# Mutating a minibinder against a Nocardioides response regulator

The binder covers a patch formed by two helices and the neighbouring loops of a Nocardioides response regulator, whose sequence here may represent a single domain. Leucine, phenylalanine and alanine give this surface a hydrophobic middle, and acidic side chains lie around it.

Target sequence: MVNTLVVDDDVDVLEFVAALLGRAGHEVTTSVNGLEAFDLLLAEDFDLCVLDHELPGLTGLEIAGAFRESGKTTRFVLVSGLTRLKLEGAEPIHEFVRKPFDPDQFLKIVKELLAT

Starting binder, 69 residues: MKSKKEALEELRREIEELAESKGNISAVLKLRIYAAGKLSAEKFLKILERKGADEELKEKVREFIRIHQ

In silico complex, binder last:
């Protein structure tokens, strides 16, 4: 069982990704709020966080970067509408997925990430 | 007459509001890591010094740590 947090302030995207991962066998927790999501990441042990970059008041990179200080090992997939992110020293982010995305390709990326 | 828990919650809000007004989301996130028991007081204060955090912010964080411990 893969414990997964999905973070996106767009409820339609949040529900779509949660349903997609739920059908793939993940136990999914959702959050529309970046600071709430950060508190959840600290309080619970997630194997995976699917994290929107464009959140009100903070970015997905800021969340992932700060989380690194906690010593926890949750893996991050950053999701963004941007065509490309240039991320020097992006060790907190394990994969990047551009919106809109193909659901089958997304699941393949997630499966391959978790296999390593 | 506020409980210790209520005092910490209020002070956390004050710290976060001040940090946000200064554009310092990093301090907000570090405070949450400290409060969760995942960051030591020493390391938290060193990070604030290294990042050049505002003196008022540092004083409020020291007070939070004093009460929290």
């Amino acid at each position: 069982m893969v414990n997964t947090l999905v973070v996106d302030d767009d409820v339609d995207v949040l529900e779509f990704v949660a349903a997609l991962l739920g059908r793939a066998g993940h136990e999914v927790t959702t959050s529309v709020n970046g600071l709430e999501a950060f508190d959840l990441l600290l309080a619970e042990d997630f194997d995976l966080c699917v994290l929107d970059h464009e959140l009100p008041g903070l970015t997905g990179l800021e969340i992932a970067g700060a989380f690194r200080e906690s010593g926890k090992t949750t893996r991050f997939v950053l999701v963004s509408g941007l065509t490309r992110l240039k991320l020097e020293g992006a060790e907190p982010i394990h994969e990047f997925v551009r919106k809109p995305f193909d659901p089958d390709q997304f699941l393949k990326i997630v499966k391959e990430l978790l296999a390593t | 007459m506020k409980s210790k828990k209520e005092a910490l919650e209020e002070l956390r809000r004050e710290i976060e509001e001040l940090a946000e007004s200064k554009g310092n989301i990093s301090a907000v996130l570090k405070l949450r890591i400290y409060a969760a028991g995942k960051l030591s007081a020493e390391k938290f204060l060193k990070i604030l010094e290294r990042k050049g955090a505002d003196e008022e912010l540092k004083e409020k964080v020291r007070e939070f740590i004093r009460i929290h411990q």

All structures and binding effects described here came from computation, not from experiment.

In the starting model, the binder's second helix made most of the contacts. Its I25, L29 and I33 lay across the target's L58, F38, A66 and L42, while binder R32 and K43 formed salt bridges with target D39 and E69, respectively. Each step was made on the best design so far and compared with it.

## Step 1: L29→F

With L29→F, predicted affinity fell sharply. The leucine, in the binder's second helix, had sat against target F38, E62 and A66, and the variant could not be placed reliably on the target. Phenylalanine is also hydrophobic, but its rigid ring may have been too large for this space. Leucine was retained.

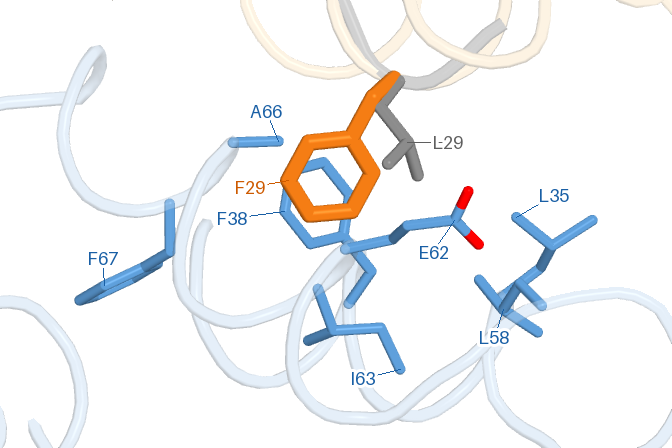
Binder L29→F, laid onto the earlier design's pose near target F38, L58, E62 and A66, with the old side chain gray, the new one orange and target residues blue. Only one of the repeated predictions is pictured each time, with dashes for its possible hydrogen bonds; the text counts only contacts that most of the models share.

## Step 2: K30→Y

The modelled interaction got stronger with K30→Y. At this second-helix position, lysine had touched target E69 without forming a salt bridge. Tyrosine kept that contact and also reached A66, probably because a broad ring covers the surface beside a small alanine well. Elsewhere, binder I47 gained contact with E69, and binder A36 lost its contact with target L42. This became the best design so far.

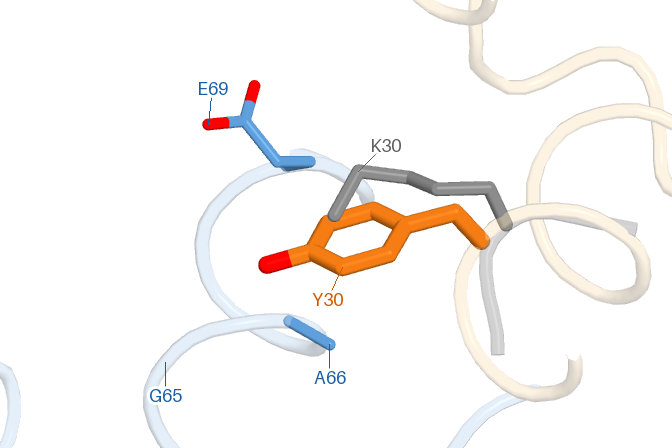
Binder K30→Y beside target G65, A66 and E69.

## Step 3: Y30→P

Y30→P ranked far worse. The tyrosine had covered target A66 and E69, whereas the proline variant had no dependable binding mode. Proline removes the ring and lacks the backbone NH needed for helical hydrogen bonding, so it may also have distorted the main binding helix. Tyrosine stayed.

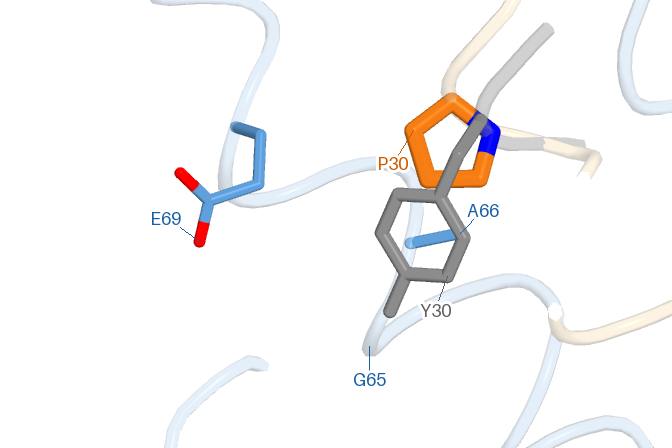
Binder Y30→P near target G65, A66 and E69.

## Step 4: L29→M

Predicted binding was greatly reduced by L29→M. Leucine's contacts with target F38, E62 and A66 gave way to an uncertain placement of the whole binder. Methionine is close to leucine in volume but unbranched and more flexible. Together with the phenylalanine result, this suggested that shape mattered here as well as hydrophobicity, and L29 was kept.

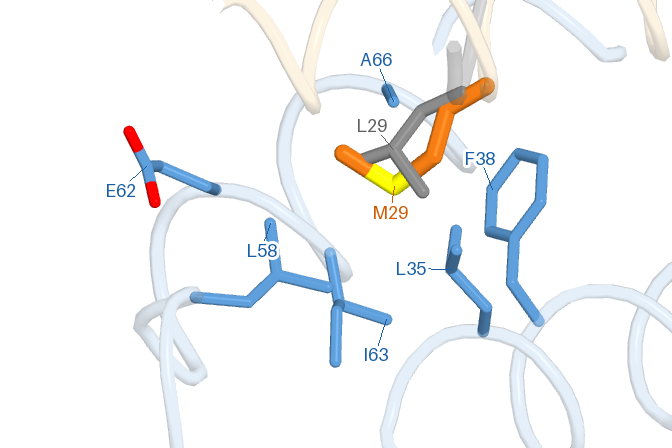
Binder L29→M among target F38, L58, E62 and A66.

## Step 5: R32→Y

R32→Y made the modelled interaction much weaker. From the second helix, arginine had done two jobs, lying along target L35 and F38 and pairing its positive charge with D39. Tyrosine offers packing surface but no charge, which may explain why no convincing complex emerged in this background. The mutation was dropped.

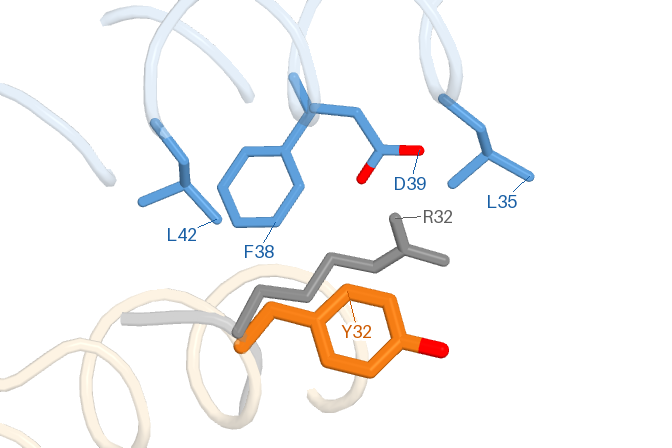
Binder R32→Y next to target L35, F38 and D39.

## Step 6: R32→N

After R32→N, predicted affinity dropped steeply, and the binder's position became uncertain. Asparagine is short and neutral, so it probably could neither replace arginine's contact with target L35 and F38 nor make up for the salt bridge to D39. Arginine remained.

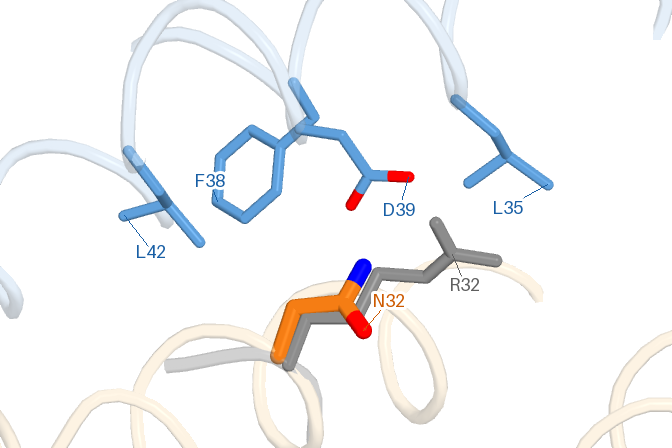
Binder R32→N, laid onto the earlier design's pose, with target L35, F38 and D39.

## Step 7: Y30→V

The Y30→V variant ranked far below the best design so far. No trustworthy arrangement replaced the one in which tyrosine met target A66 and E69. Valine is short, and its β-branch is poorly suited to helices. Both lysine and tyrosine have more reach than valine or proline, which suggested that length counted at this position. Y30 was retained.

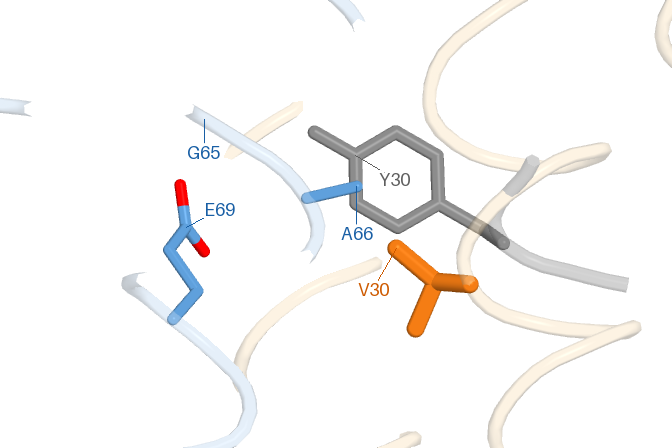
Binder Y30→V facing target G65, A66 and E69.

## Step 8: R32→W

R32→W brought a large fall in predicted affinity. Arginine's contacts with target L35, F38 and D39 had no reliable counterpart, since the variant did not settle into a credible complex. A bulky, neutral indole was apparently a poor substitute for a flexible chain ending in a charge. It was not carried forward.

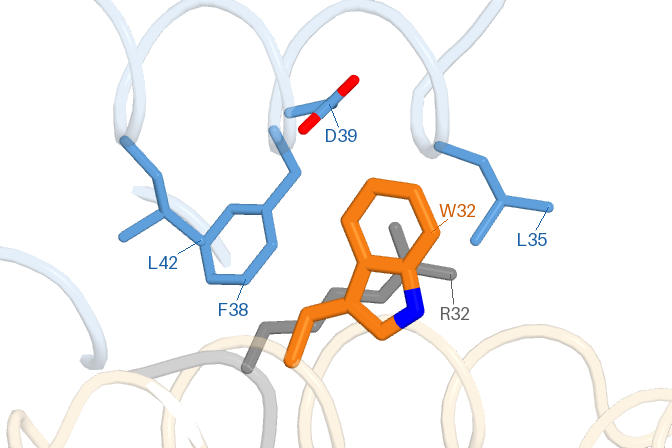
Binder R32→W alongside target L35, F38, D39 and L42.

## Step 9: K38→R

Predicted binding improved with K38→R. The lysine, in the loop after the binder's second helix, had simply rested against target S70. Arginine kept that contact, added a hydrogen bond to the S70 backbone and reached target K72. Its guanidinium group is well suited to bonding with backbone carbonyls near the end of a helix, and this seems to have outweighed the nearby positive charge of K72. The mutation was carried forward.

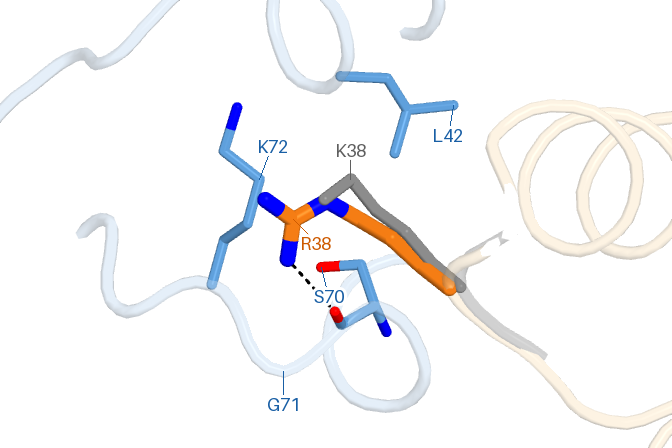
Binder K38→R near target L42, S70, G71 and K72.

## Step 10: R32→A/I33→A/R38→K/K43→R

The combination R32→A/I33→A/R38→K/K43→R ranked far worse. Binder R32 had been touching target L35, F38 and D39, with a hydrogen bond to the L35 backbone and the D39 salt bridge. Its helical neighbour I33 had spanned target F38, L42, A66, E69 and S70. As alanines, both touched only F38.

Lysine at binder position 38 still met S70 but lost the backbone hydrogen bond and the K72 contact, while R43 in the third helix preserved the salt bridge to E69. Binder V28 and L29 picked up contact with target L35, and L29 also with L58, without rescuing the design. The two truncations were a plausible main cause, but no single mutation could be blamed, and none was kept.

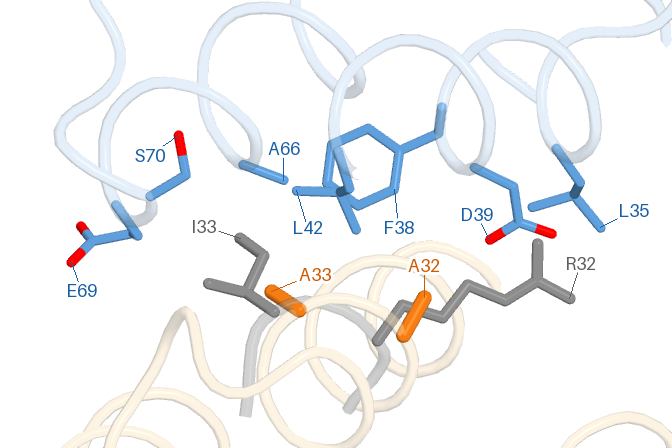
Binder R32→A and I33→A opposite target L35, F38, D39, L42, A66, E69 and S70.

## Step 11: N24→Q/A35→M/F44→L/H68→F

Predicted affinity rose with N24→Q/A35→M/F44→L/H68→F. Binder positions 24 and 35 lie in the second helix, 44 in the third and 68 in the fourth, and none held a persistent contact with the target before or after. Elsewhere, binder I25 gained contact with target L35, and binder L29 with target L58.

The mutations may have adjusted the binder's own packing and thus the seating of its second helix, but the contacts did not establish a cause or single out one mutation. All four were carried forward.

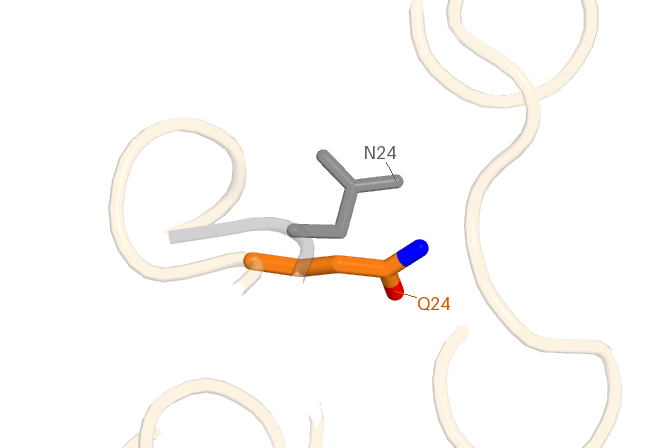
Binder N24→Q, with no target residue close enough to be drawn.

## Step 12: I25→L

I25→L strengthened the modelled interaction. Near the start of the second helix, isoleucine had lain against target L35 and L58. Leucine kept both contacts and added G57. It has the same volume but branches farther from the backbone, which probably let it approach the glycine in this target loop. This became the best design so far.

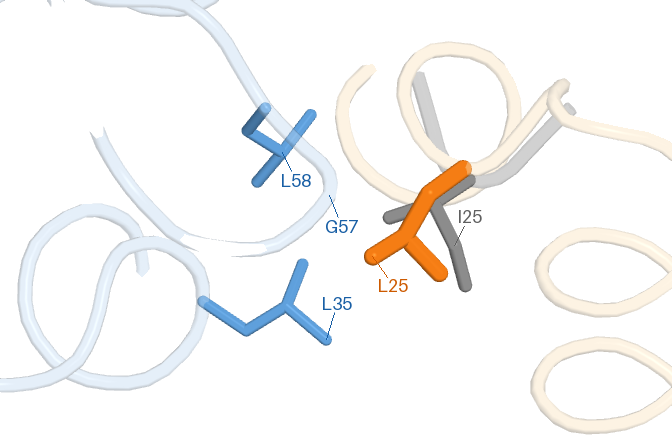
Binder I25→L against target L35, G57 and L58.

## Step 13: L29→F

In the updated background, L29→F ranked far worse. Leucine now sat among target F38, L58, I63 and A66. This time the phenylalanine variant could be placed, and the ring touched all of these plus L35 and E62. However, binder L25 lost target G57, binder R32 lost target F38, and binder R38 no longer lay close to the charge of target K72.

The ring appeared to make room for itself at its neighbours' expense, so a wider set of contacts did not mean a better fit. L29 stayed.

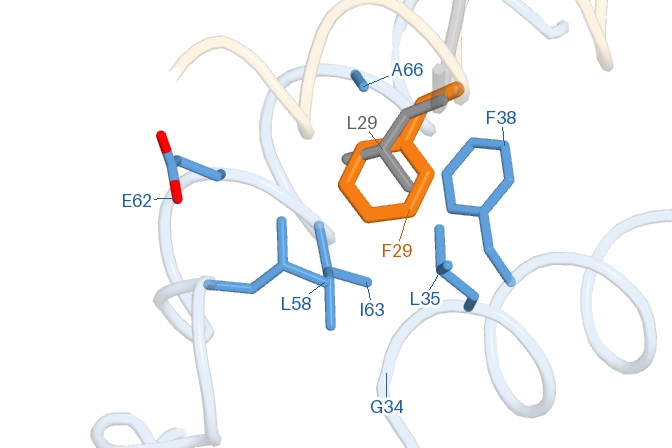
Binder L29→F surrounded by target L35, F38, L58, E62, I63 and A66.

## Step 14: R32→Y

This time R32→Y left predicted binding essentially unchanged. Tyrosine lay against target L35, F38 and D39, as arginine had, but without the salt bridge or the hydrogen bond to the L35 backbone. Ring packing may have compensated for those polar interactions.

The same mutation had been very costly in step 5, so the changes adopted since then had apparently made the design less dependent on arginine. With no gain from tyrosine, R32 was kept.

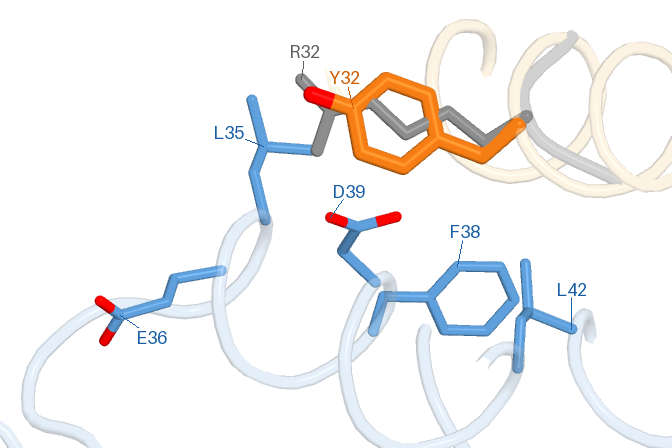
Binder R32→Y beside target L35, E36, F38 and D39.

## Step 15: R32→Q

The modelled interaction weakened greatly with R32→Q, and the variant had no well-defined position on the target. Glutamine can form hydrogen bonds, but it offers neither arginine's charge for target D39 nor tyrosine's broad face for L35 and F38. The tolerance seen for tyrosine therefore did not extend to this smaller neutral side chain, and arginine stayed.

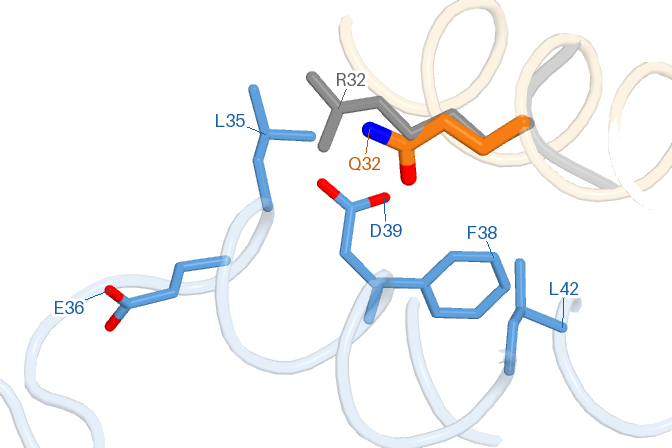
Binder R32→Q, laid onto the earlier design's pose, near target L35, F38 and D39.

## Step 16: L25→W

L25→W reduced predicted affinity. Leucine had touched target L35, G57 and L58, but tryptophan touched only L58, and binder R32 lost its hydrogen bond to the L35 backbone. The indole was probably too large to sit where the aliphatic side chains had. Leucine was retained.

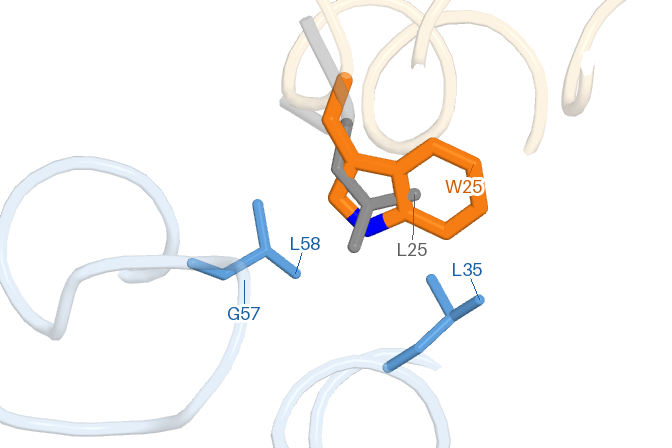
Binder L25→W near target L35, G57 and L58.

## The final design and what the target favors

The best design overall came from step 12 and carried N24→Q/I25→L/K30→Y/A35→M/K38→R/F44→L/H68→F. It ranked far better than the start, and its interface was predicted with confidence.

Final binder: MKSKKEALEELRREIEELAESKGQLSAVLYLRIYMAGRLSAEKLLKILERKGADEELKEKVREFIRIFQ

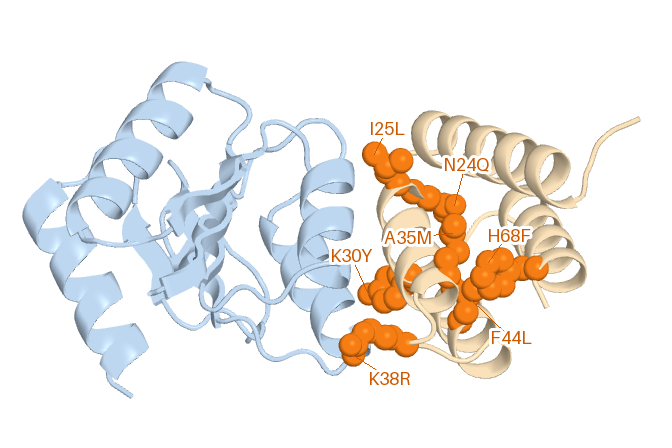
The final complex, with the target pale blue, the binder pale orange and the side chains that differ from the start as orange spheres.

The predictions favor a binder helix that lays branched aliphatic side chains along the target's hydrophobic patch. Leucine was preferred at binder position 25, against target L35, G57 and L58, and at position 29, against F38, L58, I63 and A66. Binder I33 covered target F38, L42, E69 and S70, though it was never mutated alone. Binder V28 and S26 added contacts with target L35 and E62, respectively.

Around this core, the predictions favor long side chains: tyrosine at binder position 30 over target A66 and E69, arginine at 38 for the backbone of target S70, and arginine at 32 to combine packing with a salt bridge to target D39. Tyrosine matched R32 only in the later background. Binder K43 and I47 also met target E69, through a salt bridge and packing, but their individual contributions were not tested.

The models argue against tryptophan at binder position 25, phenylalanine or methionine at 29, proline or valine at 30, and asparagine, glutamine or tryptophan at 32. Across the hydrophobic patch, they favor a matching shape over extra bulk.